# A helical minibinder against a DUF4873 domain-containing protein

The starting design was a 66-residue minibinder that laid two helices against its target, a DUF4873 domain-containing protein from Actinomycetes.

Target sequence: MTHGAPDEDGYDGPAQLLPDGDAAGVDVDVTLRGHFDPISGRYSWYGRVAASPQVAALVANGGRTVTLRTPHAEVATALTDVDPWGRPRVEGFGPTPFPVLDTVADD

Starting design: SIINIMKKITKELIFITKKRIKELEAEVRYYDAKGDIERMEKAAAGSEDLDDVLHYLKGILHDLNQ

Folding the sequences together gives this model.
Amino acid sequence: MTHGAPDEDGYDGPAQLLPDGDAAGVDVDVTLRGHFDPISGRYSWYGRVAASPQVAALVANGGRTVTLRTPHAEVATALTDVDPWGRPRVEGFGPTPFPVLDTVADD
Amino acid sequence: SIINIMKKITKELIFITKKRIKELEAEVRYYDAKGDIERMEKAAAGSEDLDDVLHYLKGILHDLNQ
């Protein structure tokens, strides 16, 4: 992920985690990438949330289901699989929290 | 059923993959503490590669649950 290739679909930057569905959320930094799955005909994506005390508190509540809000979209996900640097995993299958390249326009 | 067998196998692969990630993460900590940057970076890269495999396996399980 930190060594991702150029031109990969993804997003690296600020976002919010909304555990209660409230418009106000926890400010985070995320590193996300995605790919088109030709078998399912849908995009999938995953990445990591940068560590912070607020993120650690969310994880301590048992990997809660959250809404991930980026400047581009909101998607439902969950905080799982925390790495040694305190960064939880997020992922989804279908709707992406970032724009995808126009290469998917040929349905 | 065949679908239930496929789900079971996929869940076991997810479990094994997570276990290998945790082992590599322990190697990262071990080699970092020793100052062995080359081996630490190799272990970290391995765990990142397995993050990709984990996502793929979770995608398979997601599709089987549809």

The binder's second helix ran across the target's strands. Its Asp51 paired with target Arg48 and Arg89, its His55 sat among target Trp45, Tyr46 and Phe93, and its Lys58 bridged to target Asp81 and Glu91. The first helix leaned on the target loop running from Asp81 to Trp85. All structures and binding effects described here were computed, not measured.

## Proline in place of Arg29

Our model suggested that proline in place of Arg29 hindered recognition of the target. The arginine had only grazed target Pro84, and the variant could not be placed with confidence. Proline lacks a backbone amide hydrogen, so disturbance of the first helix probably mattered more than that contact.

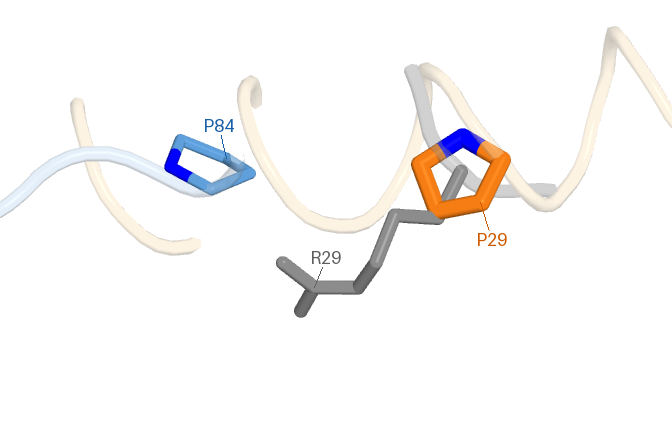
Proline in place of Arg29, overlaid on the earlier pose, with the old side chain gray, the new one orange and target Pro84 blue. Here and below, any dashes link polar atoms that lie close in one sampled model; only those that persist from model to model count as bonds in the text.

## Lysine in place of His62

Introduced into the binder, lysine in place of His62 compromised predicted affinity. The histidine, near the end of the second helix, had rested against target Phe93. No reliable pose emerged for the variant, but a flexible, charged chain plausibly suited that aromatic neighbour less than a ring did.

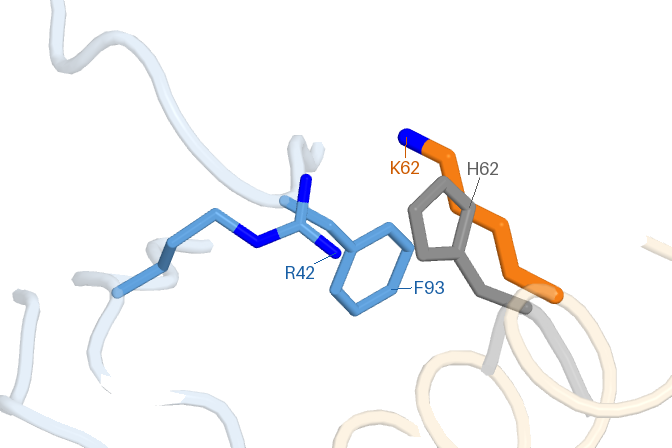
Lysine in place of His62, overlaid on the earlier pose, with target Arg42 and Phe93.

## Phenylalanine in place of His55

The model suggested that phenylalanine in place of His55 left affinity lower than before. Besides touching its aromatic neighbours, the histidine had hydrogen-bonded to target Ser44 and Glu91. The variant's placement was uncertain, but phenylalanine has no ring nitrogens to make those bonds, which may explain the loss.

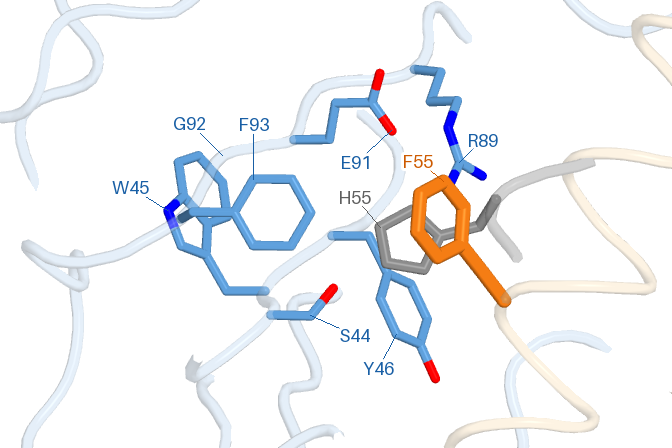
Phenylalanine in place of His55, among target Ser44, Trp45, Tyr46, Glu91 and Phe93.

## Glutamate in place of Asp51, leucine in place of His55

Against the working design, still the starting sequence, glutamate in place of Asp51 with leucine in place of His55 likely lost on binding. The first edit lengthened the acid that had paired with target Arg48 and Arg89, and the second removed a hydrogen-bonding ring. The new contacts were unresolved, and neither edit could be blamed alone.

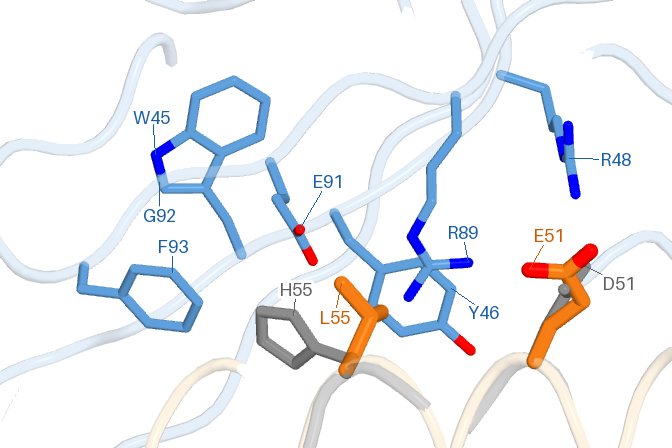
Glutamate in place of Asp51 and leucine in place of His55, overlaid on the earlier pose, with target Tyr46, Arg48, Arg89 and Glu91.

## Tyrosine in place of His62

Our model suggested that tyrosine in place of His62 enhanced recognition of the target. The tyrosine kept the contact with target Phe93 and also reached target Arg42, while binder Gly59 gained a backbone hydrogen bond with that arginine. The larger ring may have covered this patch more fully. This variant became the working design.

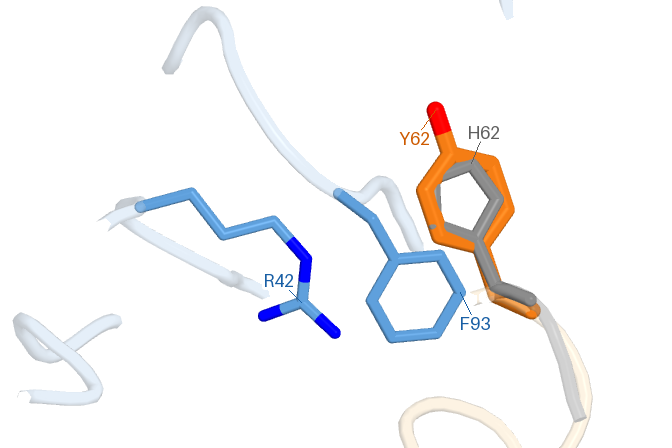
Tyrosine in place of His62, beside target Arg42 and Phe93.

## Isoleucine in place of Glu25

Introduced into the first helix, isoleucine in place of Glu25 gave a poorer predicted affinity. The glutamate had lain against target Pro84, whereas the variant had no dependable pose. A branched, wholly nonpolar side chain may have fitted badly beside this partly polar loop.

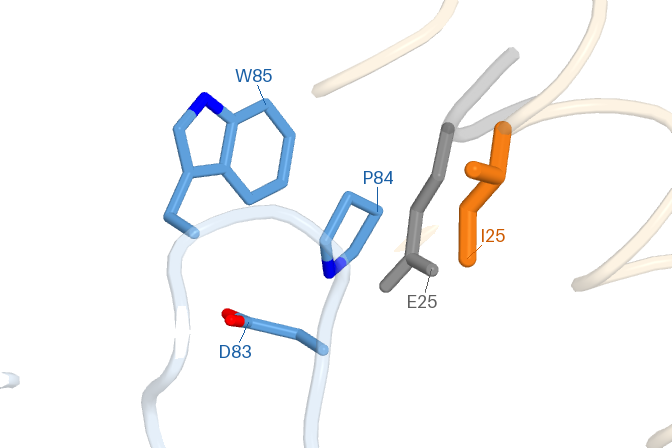
Isoleucine in place of Glu25, near target Asp83, Pro84 and Trp85.

## Asparagine in place of Asp63

The model suggested that asparagine in place of Asp63 left affinity far lower than before. Near the binder's C-terminus, the aspartate had formed a salt bridge with target Arg42. Asparagine is similar in size but neutral, so the lost charge was the likely cause, although the variant's own contacts could not be established.

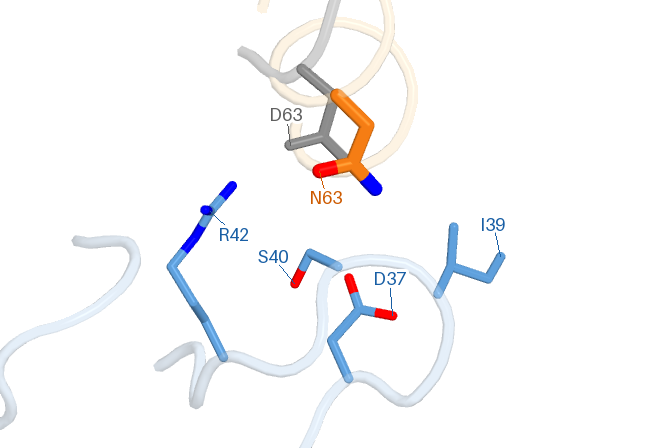
Asparagine in place of Asp63, with target Asp37, Ile39, Ser40 and Arg42.

## Leucine in place of Tyr62

Against the working design, leucine in place of Tyr62 likely lost heavily on binding. The tyrosine had touched target Arg42 and Phe93, and no convincing arrangement was found for its replacement. Hydrophobicity alone seemed insufficient, perhaps because both target side chains favour a flat partner.

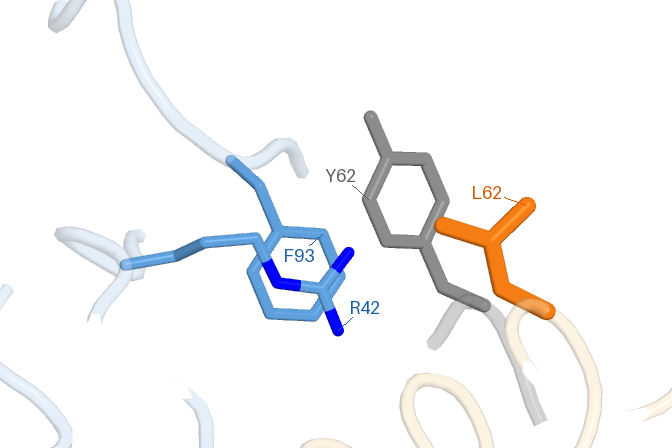
Leucine in place of Tyr62, beside target Arg42 and Phe93.

## Lysine in place of Glu25, arginine in place of Lys58

Our model suggested that lysine in place of Glu25, together with arginine in place of Lys58, severely hindered recognition. One edit reversed a charge beside target Pro84. The other enlarged the cation that had bridged target Asp81 and Glu91, close to the target's positive Arg89. The pose was uncertain, and the two effects could not be separated.

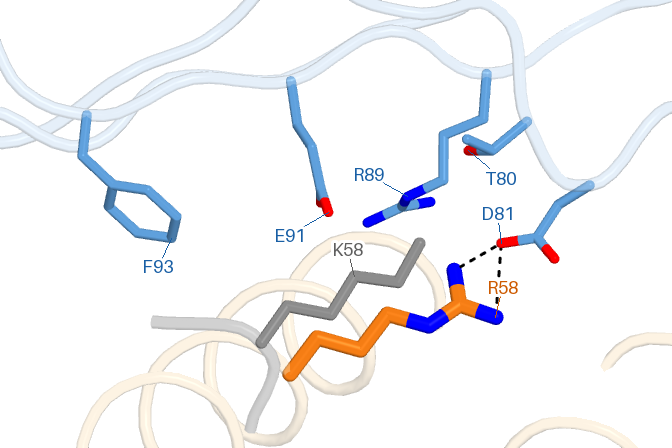
Arginine in place of Lys58, with target Asp81, Arg89, Glu91 and Phe93.

## Glutamate in place of Tyr62

Introduced into the binder, glutamate in place of Tyr62 badly compromised computed affinity. The variant could not be positioned reliably. An acid might in principle have paired with target Arg42, but that apparently could not make up for losing the ring against target Phe93.

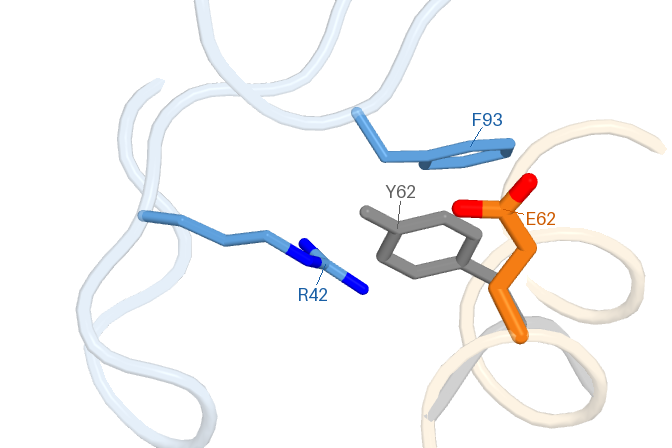
Glutamate in place of Tyr62, overlaid on the earlier pose, with target Arg42 and Phe93.

## Glutamate in place of Asp52, isoleucine in place of Tyr56

The model suggested that glutamate in place of Asp52, with isoleucine in place of Tyr56, left affinity far higher than before. In the second helix, Asp52 had hydrogen-bonded to target Tyr46, and the glutamate lay against that residue instead. Tyr56 had made no lasting contact, whereas the isoleucine met target His35, as binder His55 now did too.

The binder also gave up the salt bridge from Lys58 to target Asp81, and the contacts of Gly59 and Tyr62 with target Arg42. Better packing around target His35 and Tyr46 may have outweighed those losses, though neither edit was tested alone. Both were carried into the working design.

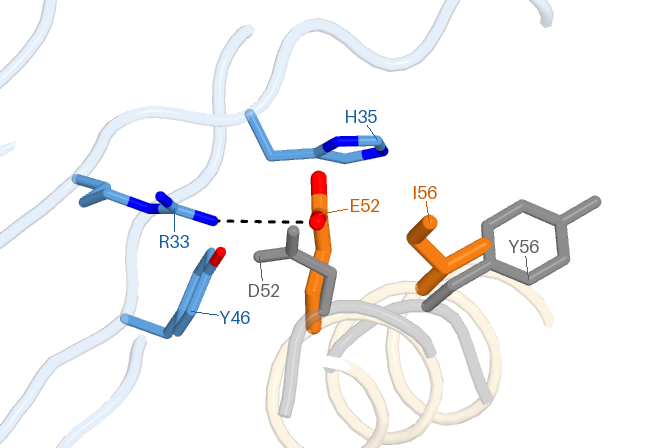
Glutamate in place of Asp52 and isoleucine in place of Tyr56, with target Arg33, His35 and Tyr46.

## Aspartate in place of Lys58

Against the working design, aspartate in place of Lys58 likely lost on binding by a wide margin. The lysine had paired with target Glu91 and lain along target Phe93. No trustworthy pose was obtained, but a short acid would be expected to repel that glutamate and offer less packing surface.

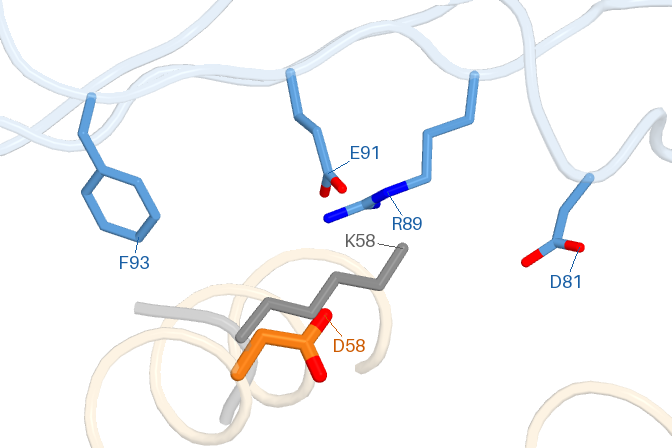
Aspartate in place of Lys58, with target Asp81, Arg89, Glu91 and Phe93.

## Histidine in place of Glu25

Our model suggested that histidine in place of Glu25 enhanced recognition. The histidine preserved the contact with target Pro84 and added one with target Asp83. Removing a negative charge near that aspartate may have helped, but isoleucine had also removed it and fared worse in an earlier background, so the polar ring itself probably mattered. The edit joined the working design.

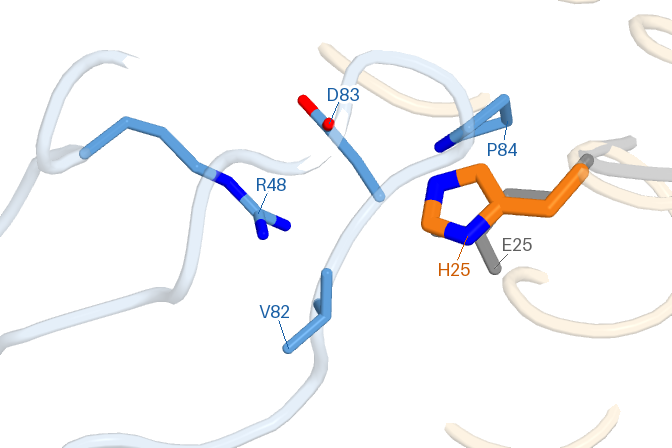
Histidine in place of Glu25, with target Arg48, Val82, Asp83 and Pro84.

## Histidine in place of Tyr62

Returned to the binder, histidine in place of Tyr62 left predicted affinity roughly conserved. Either ring rested on target Phe93. The tyrosine had by then lost its contact with target Arg42, which may explain why its earlier advantage had faded. The working design kept tyrosine.

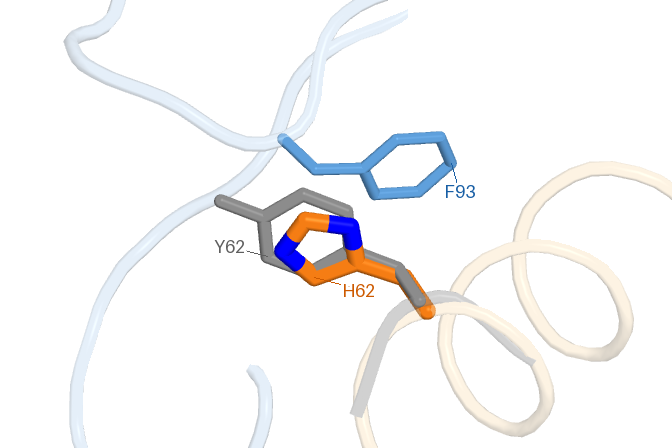
Histidine in place of Tyr62, beside target Phe93.

## Tyrosine in place of Lys58

The model suggested that tyrosine in place of Lys58 left affinity much lower than before. The ring still touched target Glu91 and Phe93, but the salt bridge was gone, and binder His55 and Ile56 lost contact with target His35. Those losses apparently outweighed a bridge gained from binder Lys18 to target Asp81 and renewed contact between binder Tyr62 and target Arg42.

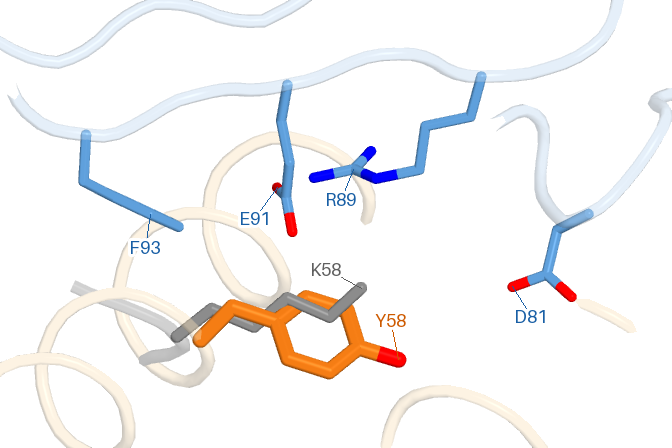
Tyrosine in place of Lys58, with target Asp81, Arg89, Glu91 and Phe93.

## Arginine in place of Asp51

Against the working design, arginine in place of Asp51 likely lost badly on binding. Salt bridges to target Arg48 and Arg89 gave way to a cluster of positive charges, presumably repulsive. Binder Arg29, Glu52 and Leu54 also lost their packing. New polar contacts elsewhere, including a salt bridge from binder Glu48 to target Arg48, did not appear to compensate.

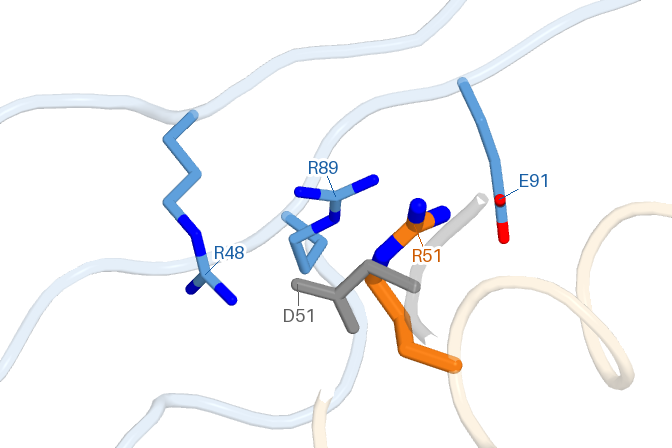
Arginine in place of Asp51, with target Arg48, Arg89 and Glu91.

## Valine in place of Lys58

Our model suggested that valine in place of Lys58 hindered recognition. Valine stayed against target Glu91 and Phe93 but could form no salt bridge. Binder Tyr62 regained target Arg42, while binder His55 and Ile56 again parted from target His35. Packing without the positive charge seemed insufficient here.

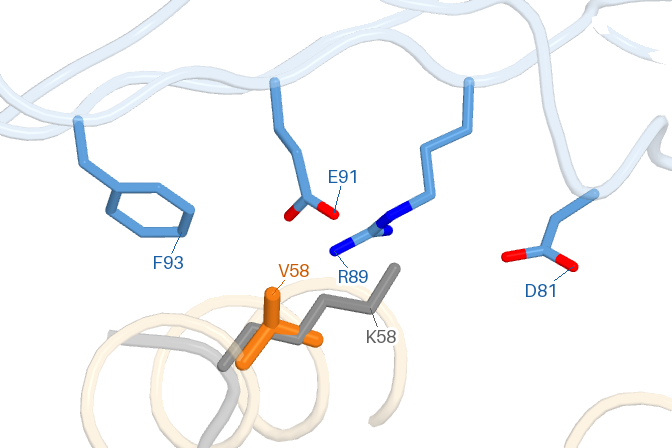
Valine in place of Lys58, with target Asp81, Arg89, Glu91 and Phe93.

## The final design

The best design carried histidine in place of Glu25, glutamate in place of Asp52, isoleucine in place of Tyr56 and tyrosine in place of His62. It was predicted to bind far better than the start, with a confidently modelled interface.

Final design: SIINIMKKITKELIFITKKRIKELHAEVRYYDAKGDIERMEKAAAGSEDLDEVLHILKGILYDLNQ

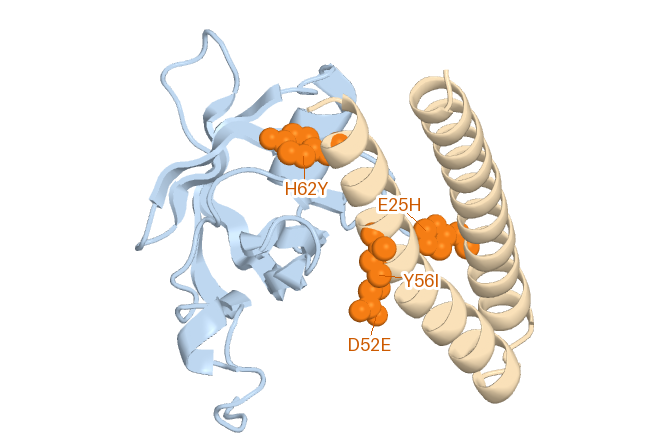
The whole final complex, with the target pale blue, the binder pale orange and side chains that differ from the start as orange spheres.

## What the target wanted from a binder

The predictions favoured a second helix anchored by an acid at position 51 facing target Arg48 and Arg89, a histidine at 55 hydrogen-bonding to target Ser44 and Glu91, and a lysine at 58 pairing with that same glutamate. Around these, they preferred Glu52 and Ile56 as a pair against target Tyr46 and His35, and a ring at 62, tyrosine or in the final setting histidine, against target Phe93. On the first helix, histidine at 25 suited target Asp83 and Pro84, while binder Val28 covered target Pro84 and Trp85.

The predictions disfavoured reversing the binder's charges at 51 or 58 and replacing Lys58 with an uncharged residue. Neutralising Asp63 was also costly when tested, although its salt bridge was absent from the final interface. Other choices to avoid were phenylalanine at 55, non-aromatic residues at 62, isoleucine at 25 and proline at 29 within the first helix.